The target is a ferredoxin, a small iron-sulfur protein, from Alphaproteobacteria.

Target sequence: MIEPFRRHIFVCTNKRDGRPACEDHGAKDALARMKEAVNALPPAEREGVRVSAAGCLGRCAQGPVAVAYPAGEWISYESAEELTRFAMDAIKPD

Starting antibody Fv: VH: QITLKESGPTLVKPTQTLTLTCSFSGFSLDTPGMRVGWIRQPPGKALEWLALIFWFDDKSHTTSLKTRLTISKDTSKNQVVLTMTNMDPVDTATYYCARLDDNYQQLKRGLDIWGQGTTVTVSS VL: ELVLTQPPSVSAAPGQKVTISCSGSSSDFELLYISWYQQLPGTAPKLLIYDDDERPSGIPDRFSGSKSGTSATLGITGLQTGDEADYYCGTRDKPRRSFVFGGGTELTVL

Predicted structure:
């Protein structure tokens, strides 16, 4: 049985030749810190929540970026803290 | 339609505290990625950024004025307030509020909407 | 602290092209997103270019932006007398959580 996640957050960690992409803005470190914060939540709060590294999300020129589903909301974040706050906001119950 | 408008006193005496309000419409400062900033421009001089307040509980201030500036928001009123203590004649300037938007849906990494500005004179 | 440097003034004749440079003091410049602002006399600044080379709706394509290395450039072609203004580059300095403007460039159309 495959159930959709209640919330799925994709964080671009793409790297590309010759031009900056999300990894050049520290996306892997920001993702790691955001994952750590999400995993520290009580199990009831992180139920159905998935955080995934992603390659190209088609927005490398606006990097670093993340998107949260099902809302389809995007952010171009400036720091691991901002990405974490985006994730916490996205995780909240409707 | 997005607008911002500055309001506050136009004349302030030295040592007094200046309080400026930025009233905005057409967006929420609670939207992830939204920021509102204050910028000033002394007569005939360059733009100087003063402070920035974020959609979350974060804010920043230009280093040289950090101890004199306070920025706050009231999202229920769509307002951002700048307070600047110990005013001096060198602080005479036009003060602008402007939106800085990093949200993908609005995708303009720059100060994309500005208020018209309010001129504050600091004089005895 | 990041410093953005612009020439104090540039000039050119109507119909010509002019470029205005904006150079950064930091090796992180290539990771910055440069915006450009036009300030006509007596008016508030207006966003002209964002994300290095993108134009907001309503900005004619004779305004262009580019960035390479530690320098960004605003290009204006087909100069008009109405383009006489001050031009500022700006960017977020993310480590200091601040915004930085260049010193401004006065464009004269002669």
């Amino acid at each position: 049985m495959i159930e959709p996640f209640r919330r799925h957050i994709f964080v671009c960690t793409n790297k590309r030749d010759g031009r900056p992409a999300c990894e050049d803005h520290g996306a892997k470190d920001a993702l790691a810190r955001m994952k750590e914060a999400v995993n520290a939540l009580p199990p009831a709060e992180r139920e159905g929540v998935r955080v995934s590294a992603a390659g190209c999300l088609g927005r490398c020129a606006q990097g670093p970026v993340a998107v949260a589903y099902p809302a389809g909301e995007w952010i171009s974040y400036e720091s691991a803290e901002e990405l974490t706050r985006f994730a916490m906001d996205a995780i909240k119950p409707d | 339609q997005i607008t911002l408008k500055e309001s506050g006193p136009t004349l302030v005496k030295p040592t007094q505290t200046l309080t400026l309000t930025c009233s905005f419409s057409g967006f929420s400062l609670d939207t992830p990625g939204m920021r509102v900033g204050w910028i000033r421009q002394p007569p005939g001089k360059a733009l100087e950024w003063l402070a920035l307040i974020f959609w979350f509980d974060d804010k920043s201030h230009t280093t040289s004025l950090k101890t004199r500036l306070t920025i706050s928001k009231d999202t229920s009123k769509n307002q951002v307030v700048l307070t600047m203590t110990n005013m001096d004649p060198v602080d005479t300037a036009t003060y602008y509020c402007a939106r800085l938007d990093d949200n993908y849906q609005q995708l303009k990494r720059g100060l994309d909407i500005w208020g018209q500005g309010t001129t504050v004179t600091v004089s005895s | 602290e990041l410093v953005l440097t612009q020439p104090p003034s540039v000039s050119a004749a109507p119909g010509q092209k002019v470029t205005i440079s904006c150079s950064g003091s930091s090796s992180d410049f290539e990771l910055l997103y440069i915006s450009w602002y036009q300030q006509l006399p007596g008016t508030a600044p207006k966003l002209l270019i964002y994300d290095d080379d993108e134009r907001p709706s309503g900005i004619p394509d004779r305004f262009s932006g580019s960035k390479s290395g530690t320098s960004a450039t605003l290009g204006i072609t087909g100069l008009q007398t109405g383009d006489e203004a001050d031009y500022y580059c700006g960017t977020r300095d993310k480590p200091r959580r601040s915004f930085v403007f260049g010193g401004g460039t006065e464009l004269t159309v002669l």

The site spans loops around Pro20 and Gln62, a strand carrying Trp74 to Ser76, and an acidic patch of Glu78, Glu81 and Glu82. Binder residues are marked VH or VL and numbered sequentially along each chain; unmarked residues are the target's. All structures and binding outcomes here are computer predictions, not measurements.

## VH R109H

What happens when histidine replaces VH Arg109, which hydrogen-bonds to Ser76 and the Gln62 backbone?

The predicted effect is positive, and this mutant becomes the baseline. Histidine still rests against Gln62 and bonds to Ser76, while VH Leu107 gains Trp74 and Ile75 and VH Tyr104 leaves Trp74. The compact ring may let CDR-H3 settle closer.

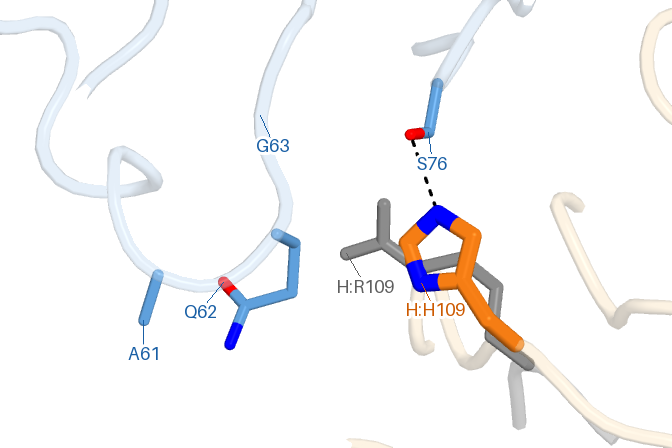
VH R109H, with the old side chain gray, the new one orange, and target residues including Gln62 and Ser76 blue. Only one of the repeated predictions is pictured each time, with dashes for its possible hydrogen bonds; the discussion ignores those that don't recur across predictions.

## VH N103G and Y104G

VH Asn103 touches Ile75 and bonds to the Trp74 backbone, while VH Tyr104 now lacks a stable partner. What if both become glycine?

The pair is predicted to improve binding and is carried forward. VH Gly104 and VH Asp102 form backbone-to-backbone hydrogen bonds with Trp74 and Ser76, respectively. Flexibility probably helps the loop follow the strand, though neither change can be credited alone.

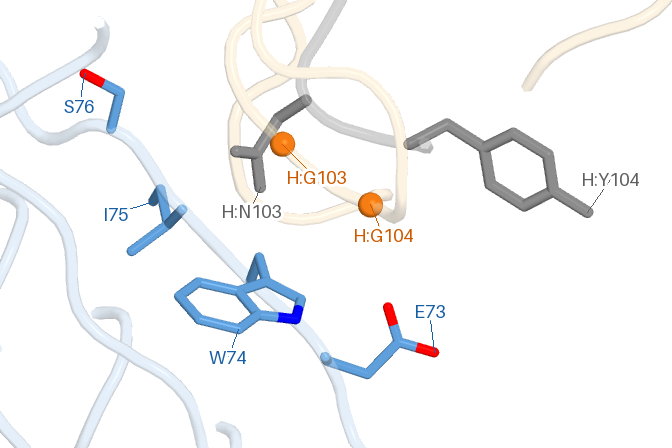
VH N103G and Y104G beside Trp74, Ile75 and Ser76.

## VH D57Y

VH Asp57 makes no lasting target contact. Does tyrosine here matter?

The predicted effect is strongly negative, with no reliable binding arrangement. The contacts do not explain this; aspartate may support the shape of CDR-H2.

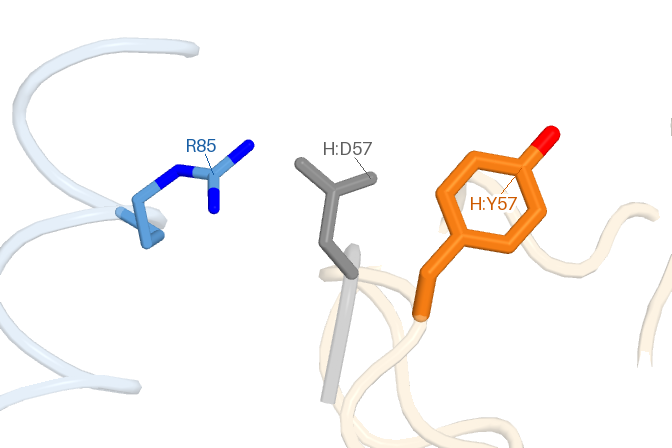
VH D57Y near Arg85, overlaid on the earlier pose.

## VH L107F and VL K94N

VH Leu107 nestles among Arg59, Gln62 and the strand, and VL Lys94 lies against Glu78. How do phenylalanine and asparagine compare?

Together they are expected to reduce affinity sharply, and the binder cannot be placed with confidence. Crowding, or losing a positive charge beside Glu78, could be responsible.

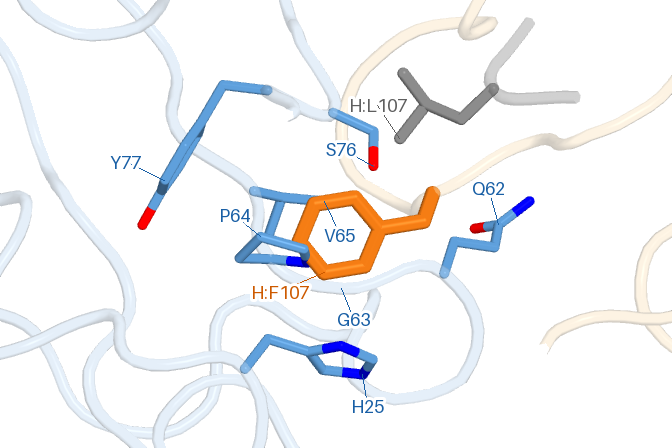
VH L107F near Gln62, Val65 and Ser76, overlaid on the earlier pose.

## VH G33I and VL L31Y

VH Gly33 grazes Ile75 and Glu82, while VL Leu31 contacts Pro20 and His25. What do the larger isoleucine and tyrosine do?

The modelled interaction gets much weaker, and its geometry becomes uncertain. A branched side chain may not fit where glycine sits, but the two changes cannot be separated.

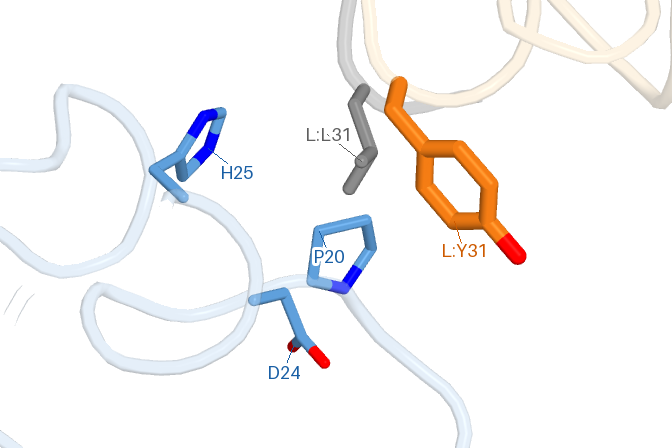
VL L31Y near Pro20, Asp24 and His25, overlaid on the earlier pose.

## VH F56Y and G103M

What if VH Phe56, lying against Glu81, Glu82 and Arg85, becomes tyrosine, while VH Gly103, brushing Trp74 and Ile75, becomes methionine?

This mutant is predicted to impair binding. Tyrosine keeps the same partners, but methionine meets Ser76 and VH Asp102 loses its backbone bond there. Disturbed strand pairing is one plausible cause.

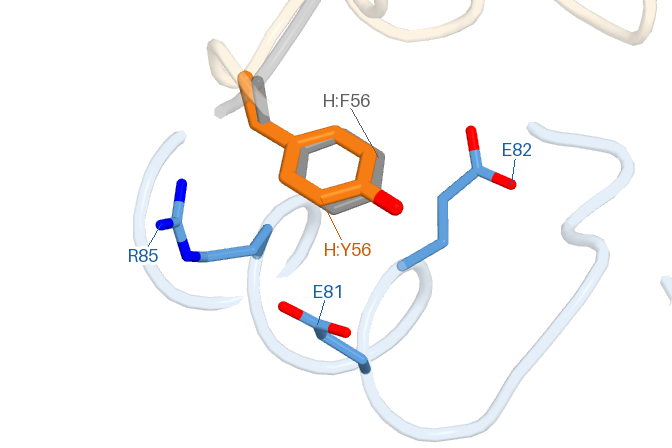
VH F56Y beside Glu81, Glu82 and Arg85.

## VH H109N

VH His109 leans on Gln62 and bonds to Ser76. How does asparagine fare?

The modelled interaction gets weaker. Asparagine hardly reaches either residue, suggesting that polarity is not enough without the size to span them.

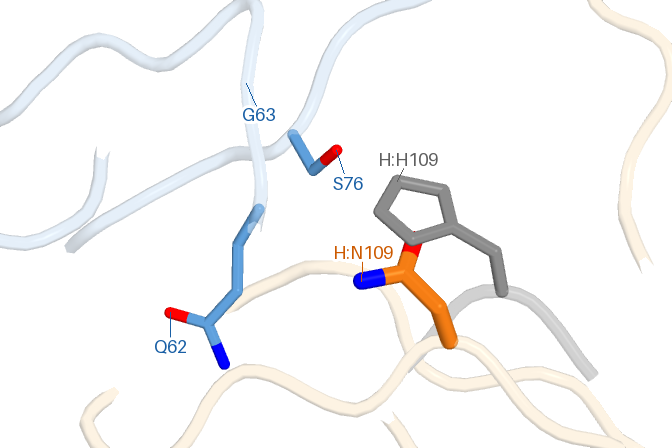
VH H109N beside Gln62, Gly63 and Ser76.

## VL L31F

What does phenylalanine do in place of VL Leu31, against Pro20 and His25?

Predicted binding is about the same, so leucine stays. The ring keeps Pro20 and trades His25 for Arg19, apparently an even exchange.

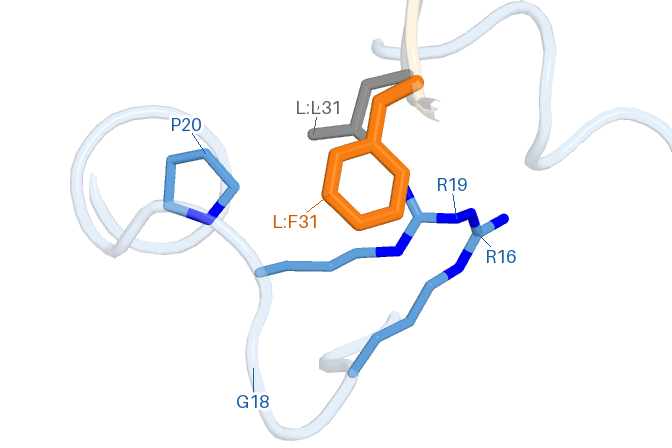
VL L31F near Arg19 and Pro20, with the old binder overlaid on the new pose.

## VH F56Y and D58G

VH Phe56 covers Glu81, Glu82 and Arg85, and VH Asp58 sits near the similarly charged Glu81. What follows from tyrosine and glycine here?

The predicted effect is negative. Tyrosine retains the helix contacts and the like-charge pairing disappears, but CDR-H3 loses hydrogen bonds to Gly72 and Gln62. The added hydroxyl or a looser CDR-H2 might outweigh any electrostatic relief.

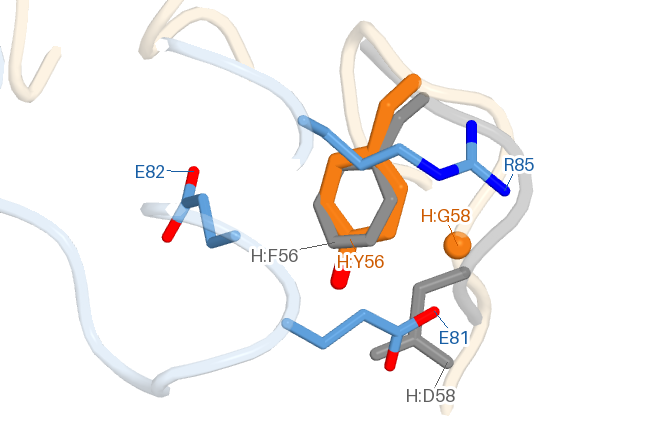
VH F56Y and D58G beside Glu81, Glu82 and Arg85.

## VL R92G

VL Arg92 forms a salt bridge with Glu78. What if it becomes glycine?

The change is expected to reduce affinity. The bridge vanishes, and VH Phe54 also loses Glu78. New hydrogen bonds from VL Arg96 to Ser76 seem insufficient to replace the charge pair.

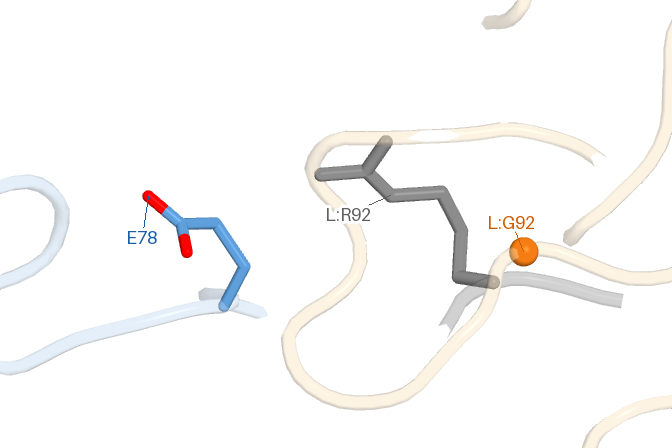
VL R92G beside Glu78.

## VL Y33R

VL Tyr33 lies across His25 and Ala61 to Gly63, bonding to His25 and the Gly63 backbone. How does arginine compare?

The predicted effect is roughly neutral, and the baseline stands. Arginine touches only Gln62, but VH Gln105 finds hydrogen bonds to Glu73 and the Ala71 backbone, which may compensate.

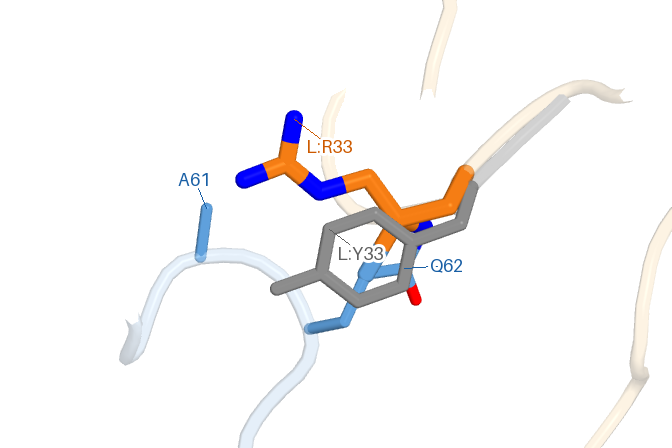
VL Y33R near Ala61 and Gln62, with the old binder overlaid on the new pose.

## VH D102S

VH Asp102 rests against Ser76 and pairs with its backbone. What does serine do here?

It is expected to enhance affinity and joins the baseline. Both Ser76 contacts persist, and VH Pro32 gains Asp89. The benefit may come from removing negative charge near Glu78, which the aspartate approaches in the starting design and some mutants.

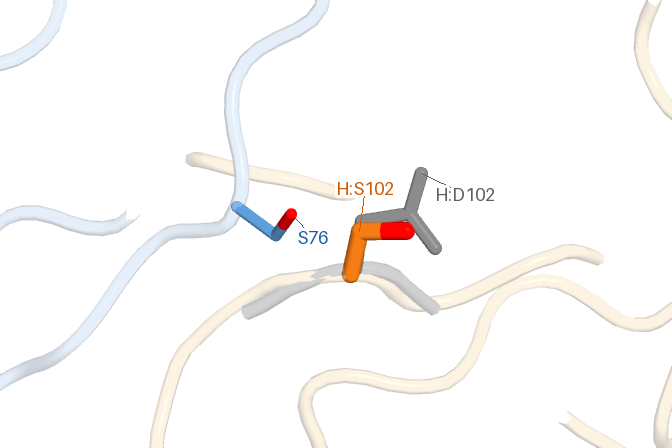
VH D102S beside Ser76.

## VH L107Y

What if tyrosine takes the place of VH Leu107, among Arg59, Gln62 and Trp74 to Ser76?

Modelled binding barely moves, and leucine is retained. Tyrosine gives up Arg59 and Ile75 but reaches Val65, while VL Asp51 bonds to Gln62. A ring evidently can fit, so bulk alone is unlikely to explain the earlier VH L107F double mutant.

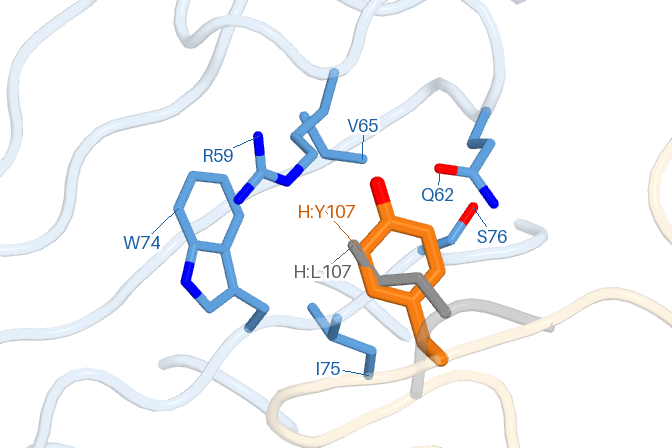
VH L107Y among Gln62, Val65, Trp74 and Ser76.

## VH G103E and VL Y33Q

VH Gly103 skims Trp74 and Ile75, while VL Tyr33 covers His25 and Ala61 to Gly63. What comes of glutamate and glutamine, respectively?

They are predicted to impair binding greatly. Glutamine preserves hydrogen bonds to the Ala61 and Gly63 backbone but loses the ring's packing, and both backbone pairings between CDR-H3 and the strand break. Since VL position 33 tolerates arginine, glutamate is the likelier cause, though it is not tested alone.

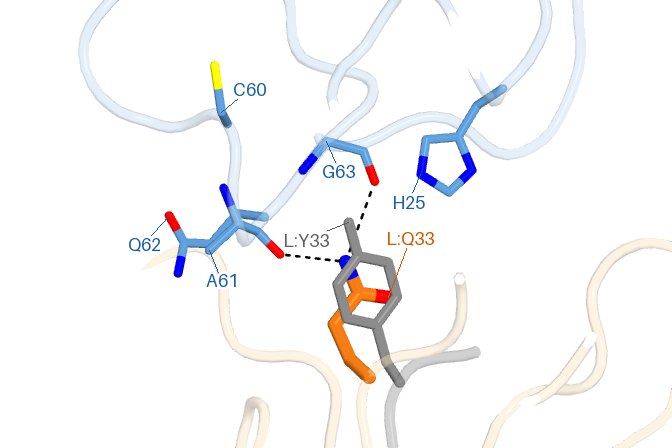
VL Y33Q beside His25, Ala61, Gln62 and Gly63.

## VL L31M

How does methionine compare with VL Leu31 at Pro20 and His25?

Expected affinity is essentially unchanged, so the baseline is kept. Methionine holds both contacts and adds Asp24, suggesting that this edge accepts several hydrophobic shapes.

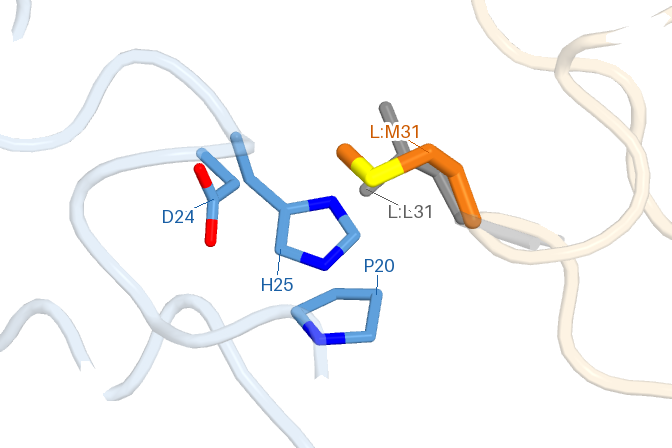
VL L31M beside Pro20, Asp24 and His25.

## VH R35P and F56L

VH Arg35 forms a salt bridge with Glu82, and VH Phe56 rests on the same helix. What happens with proline and leucine in their places?

The modelled interaction gets far weaker, leaving no dependable structure. Proline removes the charge and may distort the backbone, while leucine offers less surface; either could contribute.

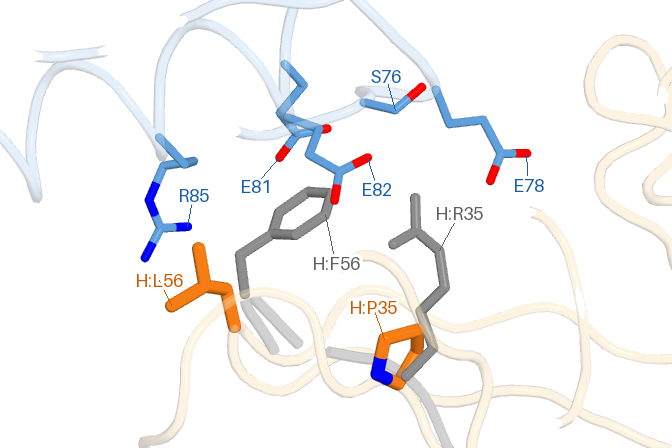
VH R35P and F56L near Glu78, Glu81, Glu82 and Arg85, overlaid on the earlier pose.

## The overall picture

Which design comes out on top?

It carries VH D102S, N103G, Y104G and R109H, and is predicted to bind far better than the start.

Its sequence: VH: QITLKESGPTLVKPTQTLTLTCSFSGFSLDTPGMRVGWIRQPPGKALEWLALIFWFDDKSHTTSLKTRLTISKDTSKNQVVLTMTNMDPVDTATYYCARLDSGGQQLKHGLDIWGQGTTVTVSS VL: ELVLTQPPSVSAAPGQKVTISCSGSSSDFELLYISWYQQLPGTAPKLLIYDDDERPSGIPDRFSGSKSGTSATLGITGLQTGDEADYYCGTRDKPRRSFVFGGGTELTVL

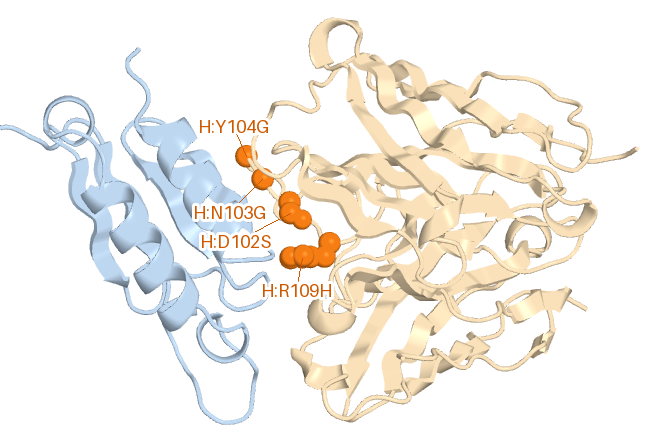
The whole final complex, with the target pale blue, the binder pale orange and side chains that differ from the start as orange spheres.

What does this target want from a binder?

Along the strand, the predictions favor small, uncharged residues at VH 102 to 104, whose backbone pairs with Trp74 and Ser76. Beside them, VH 107 takes leucine or tyrosine, and histidine at VH 109 links Gln62 and Ser76, outranking arginine and asparagine.

At the acidic patch, the favored design sets VL Arg92 and VL Lys94 by Glu78 and VH Arg35 by Glu82, with the aromatic VH Trp55 and VH Phe56 on the helix. Of these, only VL Arg92 is tested alone. The loop edge looks more permissive, accepting leucine, phenylalanine or methionine at VL 31 and tyrosine or arginine at VL 33.

The predictions argue against removing VL Arg92 or placing tyrosine at VH 57. Less certainly, because the evidence comes from paired changes, they disfavor larger residues at VH 33 and 103 and replacing VH Arg35, VH Phe56 or VL Lys94.